# A nanobody against an unannotated Lentimonas protein

Our starting design is a nanobody that leans on its target mainly through the CDR2 loop. The target is an unannotated protein from an unclassified Lentimonas, possibly just one domain of it. Every effect on binding described here, like every structure, is computed rather than measured.

Target: MSSASTYKTTTAPHRRSTPKPKEFTPTAANIQALREALSLSKAAFAREVGVSPASINNWEKKTGTLNIHPDSLKKLKRLYESKEQ

Starting nanobody: QVKLEESGGGSVQAGGSLRLSCAASGHIFSDGSMGWFRQVPGKEREGVARIHLSLGLTWYADSVRDRFTISQDNAKNTVYLQMNSLKLEDTAIYYCTLSSGGSSGTEDKVDVWGQGTQVTVSS

Here is the predicted structure of the unmutated complex.
Amino acid sequence: MSSASTYKTTTAPHRRSTPKPKEFTPTAANIQALREALSLSKAAFAREVGVSPASINNWEKKTGTLNIHPDSLKKLKRLYESKEQ
Amino acid sequence: QVKLEESGGGSVQAGGSLRLSCAASGHIFSDGSMGWFRQVPGKEREGVARIHLSLGLTWYADSVRDRFTISQDNAKNTVYLQMNSLKLEDTAIYYCTLSSGGSSGTEDKVDVWGQGTQVTVSS
Repeated sequence: MSSASTYKTTTAPHRRSTPKPKEFTPTAANIQALREALSLSKAAFAREVGVSPASINNWEKKTGTLNIHPDSLKKLKRLYESKEQ
Repeated sequence: QVKLEESGGGSVQAGGSLRLSCAASGHIFSDGSMGWFRQVPGKEREGVARIHLSLGLTWYADSVRDRFTISQDNAKNTVYLQMNSLKLEDTAIYYCTLSSGGSSGTEDKVDVWGQGTQVTVSS
């Protein structure tokens, strides 16, 4: 049984002044795009996010915004921010 | 609905460069990706590069990494593929693609295909 979650973004350190930061929304497409941009296997990406590889596989098959534990979402957002440059 | 218009293909000597363009008209999804597949006649299409339109995240096939660069012009719904250090094996028909979600790395997940543009690399 999934429940709607209120996710709160941890405020990141000061970002570059030009474009406004894009918020990482946890959809299958966005998670796959992040993993591919990092050139990580599903197993390595799962380790970085703190979940099983099966979770990555399941997330990437779903539609809409995923109901992801706040700790995992925080790690996804940190990984995205590290790719910003 | 959404149409993709490619340009910039042609012939070039090995070691040379080309830039492909693909303009999308119509509605573009917030988690959508645009990119390129290529096909050598008689072979399956393979993914070349993709860019996530809202997040800016990119992906490249290993065979083109560090030689090709995908970029976007958000104001024009246009993506570009800068192809440097071209090799004979880069000769193919290049197709612009649009995907709205799911795995955009497989051709059965592509929502829209361009008509294709020929790239020919000669020695």

Numbering runs sequentially along each chain, with no antibody scheme. The binder's Arg50, His52, Leu55, Leu57 and Trp59 meet a target helix that includes Asn30, Ala33, Leu34, Glu36 and Ala37, along with nearby Phe24 and Tyr80. Each trial mutates the binder and is compared with the best design so far, the parent.

## Proline in place of Trp59

The binder's Trp59, in CDR2, rests against the target's Glu36. With proline there, the design ranks far worse and has no reliable pose. Proline removes both a broad ring and a backbone NH, so it may disturb the local fold as well as the contact.

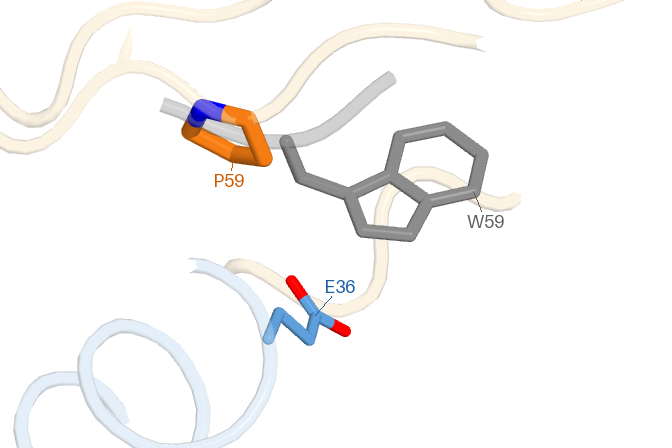
Proline in place of Trp59 near target Glu36, with the old side chain gray, the new one orange and target residues blue. Throughout, dashed lines are the polar contacts of just the one model drawn; a bond that most other predictions lack is treated as absent in the text.

## Asparagine in place of Asp31

Asp31, in CDR1, only grazes the target's Ala29 and Asn30. The ranking is essentially unchanged, and we keep the parent. Asparagine makes no lasting contact, suggesting that the charge here matters little.

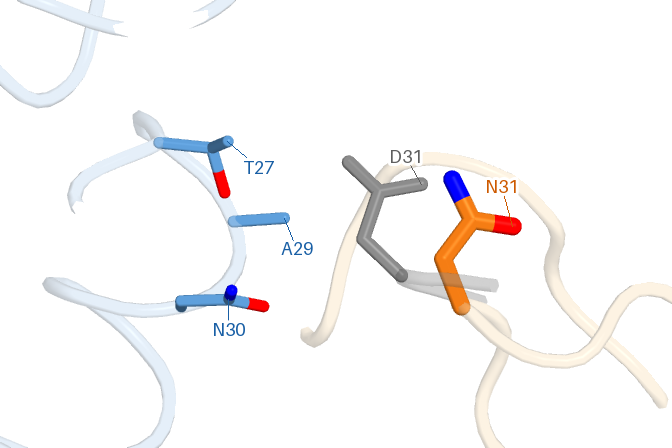
Asparagine in place of Asp31, near target Thr27, Ala29 and Asn30.

## Phenylalanine, isoleucine and leucine in place of Leu55, Leu57 and Gly101

Leu55 nestles against the target's Phe24, Asn30 and Tyr80, and its backbone hydrogen-bonds to Tyr80. Leu57 covers target Ala33, Leu34, Ala37 and Tyr80, while Gly101 in CDR3 brushes Ala29. The trio underperforms badly in silico, with no dependable placement. All three replacements are hydrophobic, so shape may be the problem, though we cannot say where.

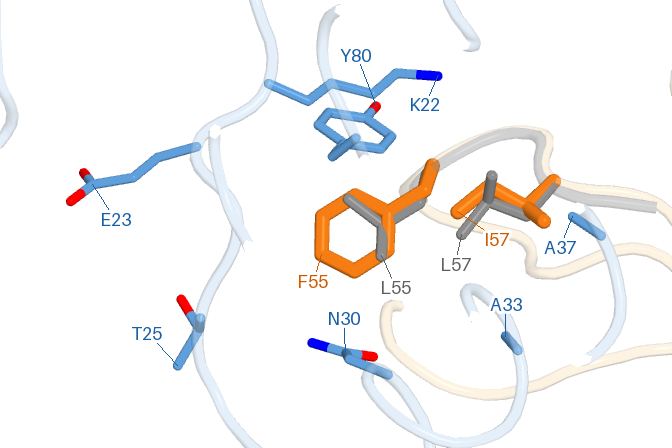
Phenylalanine and isoleucine at 55 and 57, overlaid on the parent's pose near target Asn30, Ala33 and Tyr80.

## Lysine in place of Leu57

Here only Leu57 changes, over that largely nonpolar target patch. Lysine is predicted to destabilize the complex severely, and no clear pose emerges. Burying a charge against alanines and leucine is probably costly.

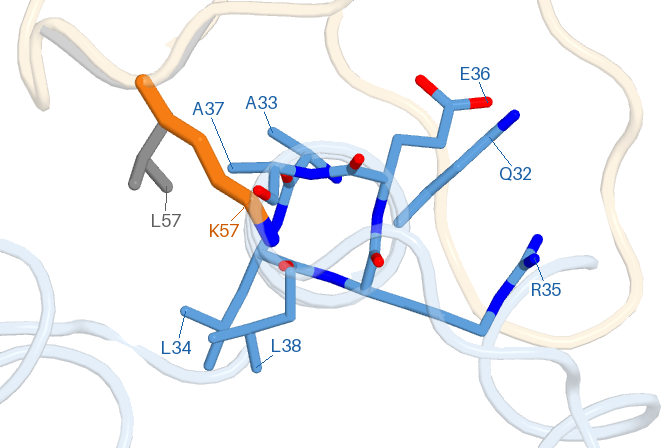
Lysine in place of Leu57, overlaid on the parent's pose near target Ala33, Leu34 and Ala37.

## Serine in place of Leu55

This mutation shortens the side chain lying against target Phe24, Asn30 and Tyr80. The design is expected to be a weaker binder, and its position becomes uncertain. Serine is likely too small and polar to cover the aromatic rings.

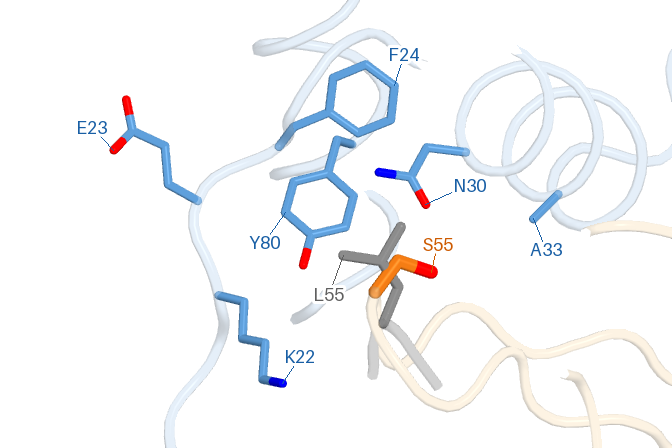
Serine in place of Leu55, near target Phe24, Asn30 and Tyr80.

## Leucine in place of Ser104

Ser104, in CDR3, hardly reaches the target's Gln32. The variant outperforms the parent in silico and replaces it. Leu104 lies against target Ala33, and its backbone hydrogen-bonds to Glu36. The binder's Ser103 now meets Gln32, while its Arg50 loses a salt bridge to Glu36. The added nonpolar contact and hydrogen bond apparently outweigh that loss.

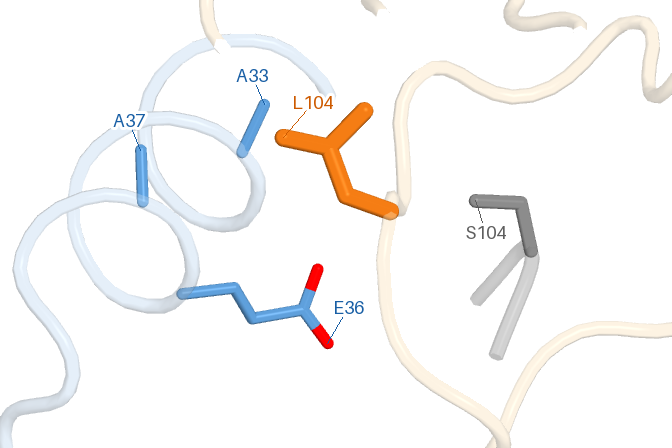
Leucine in place of Ser104, with the old binder overlaid on the new pose near target Ala33, Glu36 and Ala37.

## Tyrosine, proline and aspartate in place of His52, Ser54 and Glu107

His52 hydrogen-bonds to the target's Asn30, and the backbone of Ser54 to its Lys22. Glu107, in CDR3, has no lasting contact. This combination ranks far worse and cannot be placed reliably. The trial alone does not tell us which mutation is responsible.

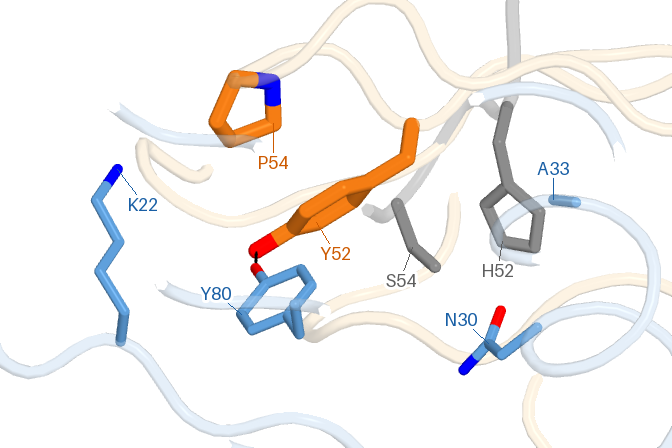
Tyrosine and proline at 52 and 54, near target Lys22, Asn30 and Ala33.

## Asparagine in place of Leu57

In this parent, Leu57 reaches target Lys83 as well as its earlier patch. With asparagine, we expect a much weaker binder, without a settled pose. The amide is close to leucine in size, which points to polarity as the trouble.

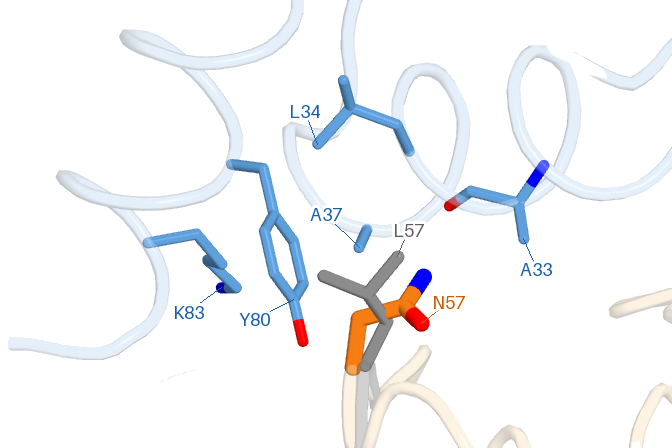
Asparagine in place of Leu57, overlaid on the parent's pose near target Leu34, Tyr80 and Lys83.

## Lysine and phenylalanine in place of Gly56 and Leu57

Gly56 skims the target's Glu84, while Leu57 occupies its nonpolar patch. The pair underperforms heavily in silico and yields no trustworthy pose. The ring may crowd the patch, or the turn may need glycine's flexibility.

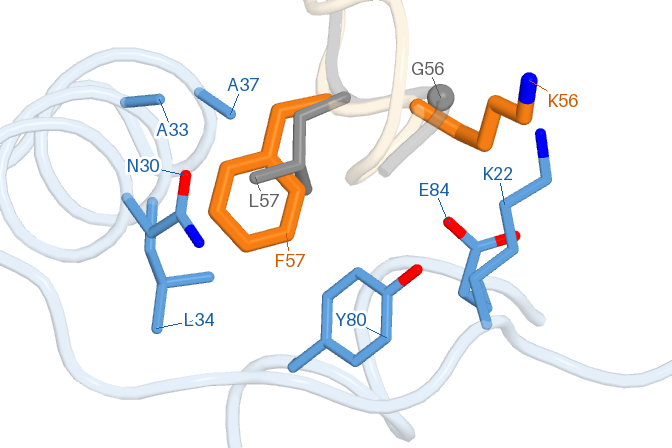
Lysine and phenylalanine at 56 and 57, overlaid on the parent's pose near target Ala33, Tyr80 and Glu84.

## Tyrosine and proline in place of His52 and Ser54

We again replace the residues bonded to target Asn30 and Lys22, this time leaving Glu107 alone. The pair is predicted to stabilize the complex and is carried forward.

Tyr52 keeps a hydrogen bond to Asn30 and spreads across target Ala29, Asn30 and Ala33, while Pro54 just brushes Lys22. The binder's Thr106 gains a hydrogen bond to Glu36. Lost are the Leu55 backbone bond and the contacts of Trp59 and Ser103. Tyrosine's broad ring plausibly suits the small alanines, but proline may share the credit. Evidently Asp107 spoiled the earlier combination, for reasons the contacts do not reveal.

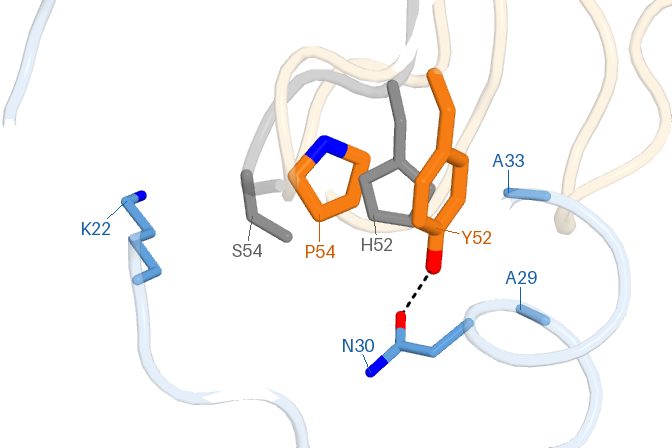
Tyrosine and proline at 52 and 54, near target Lys22, Ala29, Asn30 and Ala33.

## Tyrosine, tyrosine and alanine in place of Gly56, Leu104 and Thr106

Gly56 now has no steady partner. Leu104 touches target Ala33, Glu36 and Ala37 and bonds to Glu36 through its backbone; Thr106 holds Glu36 through backbone and side chain. The variant ranks far worse. The pose shifts: Tyr56 finds target Pro19, Tyr104 keeps only Ala33 and the backbone bond, and Ala106 lets go. A looser hold around Glu36 may contribute.

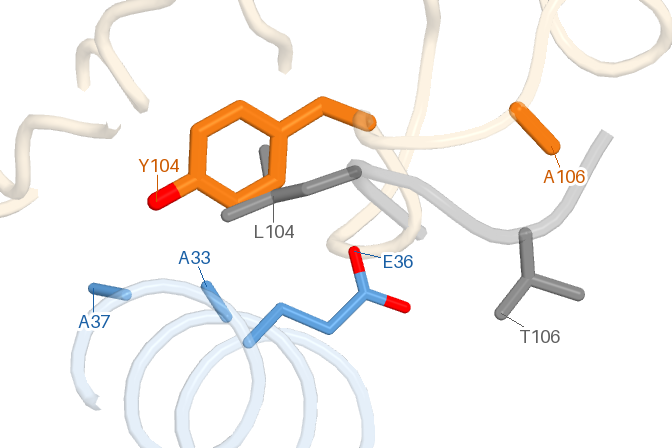
Tyrosine and alanine at 104 and 106, near target Ala33, Glu36 and Ala37.

## Isoleucine and aspartate in place of Asp31 and Ser103

Both residues are peripheral, Asp31 grazing target Ala29 and Ser103 grazing Gln32 and Glu36. The mutations are predicted to destabilize the complex greatly, leaving its arrangement unresolved. Asp103 might repel Glu36, although Ile31 could also be at fault.

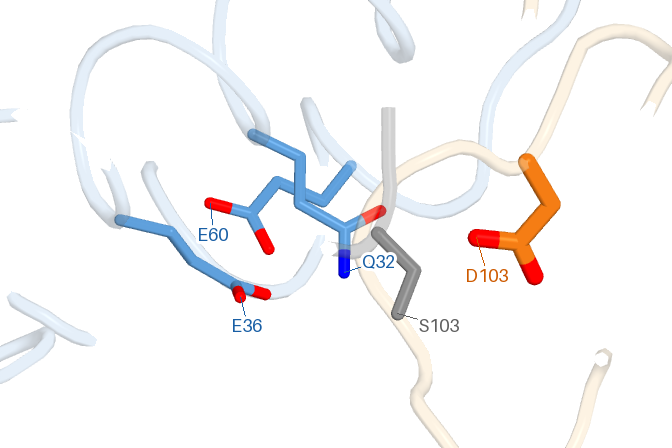
Aspartate in place of Ser103, overlaid on the parent's pose near target Gln32, Glu36 and Glu60.

## Aspartate in place of Thr106

Thr106 rests against the target's Glu36 and hydrogen-bonds to it. Aspartate ranks far worse, with no convincing pose. In this loop as it stands, a hydrogen-bond donor probably gives way to a charge that Glu36 repels.

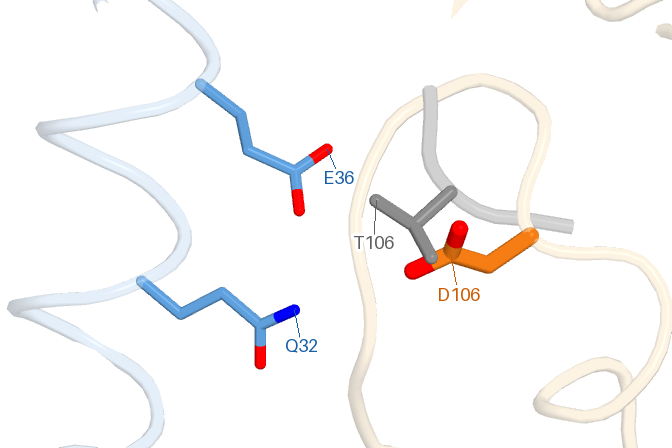
Aspartate in place of Thr106, overlaid on the parent's pose near target Gln32 and Glu36.

## Threonine and histidine in place of Leu55 and Ser103

Leu55 still covers target Phe24, Asn30 and Tyr80, and Ser103 sits at the rim by Gln32 and Glu36. The expected result is a much weaker binder, whose placement is unclear. Threonine may share serine's shortcomings at 55, but histidine's part is unknown.

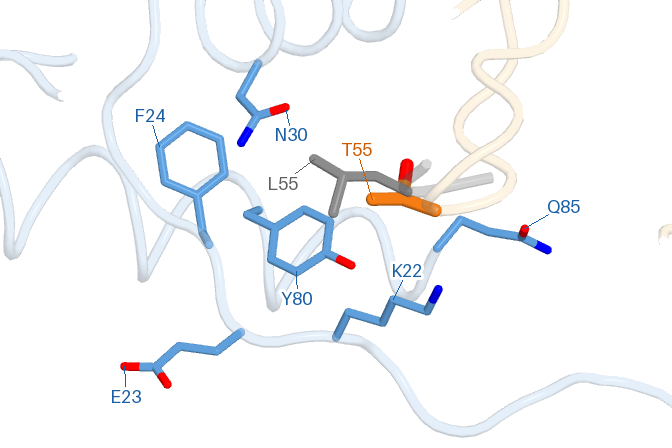
Threonine in place of Leu55, overlaid on the parent's pose near target Phe24, Asn30 and Tyr80.

## Serine and histidine in place of Tyr52 and Gly105

Tyr52 spans target Ala29, Asn30 and Ala33, and the backbone of Gly105 bonds to Glu36. In silico, the pair underperforms by a wide margin and finds no firm pose. Losing the ring is a plausible cause, though histidine could also upset CDR3.

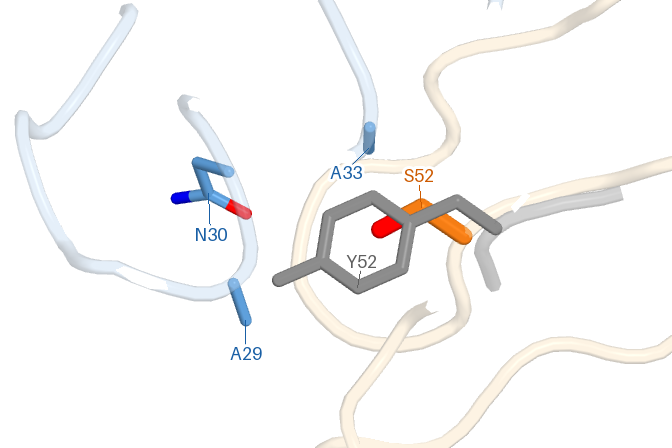
Serine in place of Tyr52, near target Ala29, Asn30 and Ala33.

## Phenylalanine, tyrosine and asparagine in place of Tyr52, Leu104 and Gly105

Tyr52 hydrogen-bonds to target Asn30, while Leu104 and Gly105 both bond to Glu36. This design ranks far worse. In a shifted pose, Phe52 keeps the packing but not the hydrogen bond. Tyr104 holds Glu36 but leaves both alanines, Asn105 only grazes Glu36, and Thr106 loses its side-chain bond. These losses probably add up.

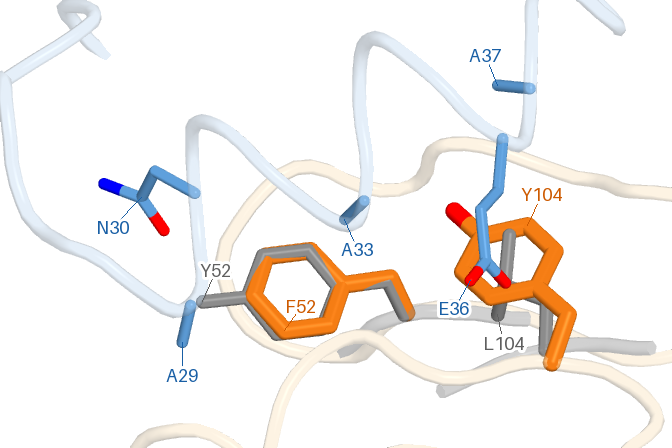
Phenylalanine and tyrosine at 52 and 104, with the old binder overlaid on the new pose near target Asn30, Ala33 and Glu36.

## Leucine, aspartate and aspartate in place of Gly105, Thr106 and Glu107

Gly105 and Thr106 both hydrogen-bond to the target's Glu36, while Glu107 has no regular partner. The trio outperforms the parent in silico, and we keep it. Leu105 retains the backbone bond and adds side-chain contact with Glu36. Neither aspartate touches the target steadily, and Leu55 regains its backbone bond to Tyr80.

Each aspartate hurt in an earlier setting. Perhaps the loop now rearranges so that leucine takes over at Glu36 and the acids stay clear, but no trial tests Leu105 alone.

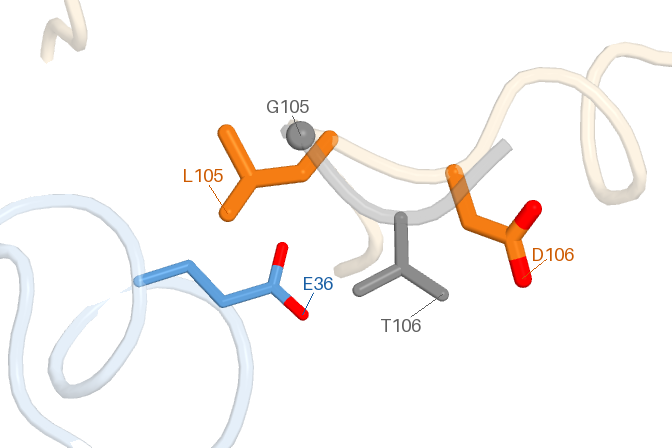
Leucine and aspartate at 105 and 106, near target Glu36.

## What this target wants

That design is the best overall, carrying Tyr52, Pro54, Leu104, Leu105, Asp106 and Asp107. It ranks far better than the start, and its interface is predicted with confidence.

Final nanobody: QVKLEESGGGSVQAGGSLRLSCAASGHIFSDGSMGWFRQVPGKEREGVARIYLPLGLTWYADSVRDRFTISQDNAKNTVYLQMNSLKLEDTAIYYCTLSSGGSLLDDDKVDVWGQGTQVTVSS

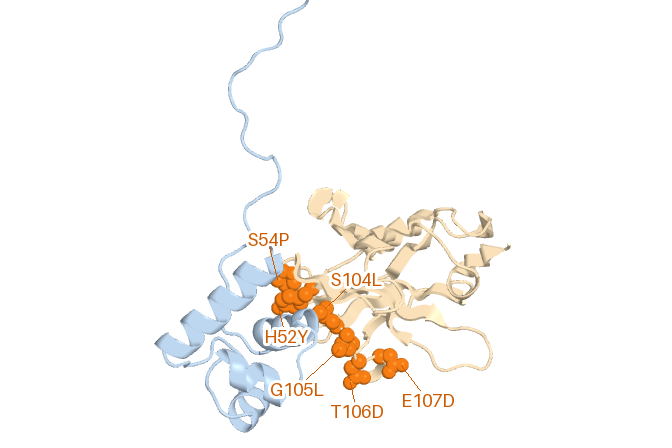
The whole final complex, with the target pale blue, the binder pale orange and side chains that differ from the start as orange spheres.

In CDR2, the predictions favor leucines at binder positions 55 and 57, covering the target surface formed by Phe24, Ala33, Leu34, Ala37 and Tyr80. Every variant that replaces either ranks worse. At 52 they favor tyrosine, introduced alongside Pro54, whose ring covers the target's alanines while it hydrogen-bonds to Asn30.

In CDR3, they favor leucines at 104 and 105, with backbones bonded to target Glu36 and side chains resting against the helix. Backbone hydrogen bonds from the binder's Thr58 to Lys83 and from its Gly102 to Ala33 complete the interface.

They disfavor polar or charged side chains at 57, small polar ones at 55 and proline at 59. Tyrosine at 104 and larger residues at 56 appear only in combinations that rank far worse. Aspartates at 106 and 107 call for care, since they are tolerated here only together and beside Leu105, so CDR3 mutations are best judged in combination.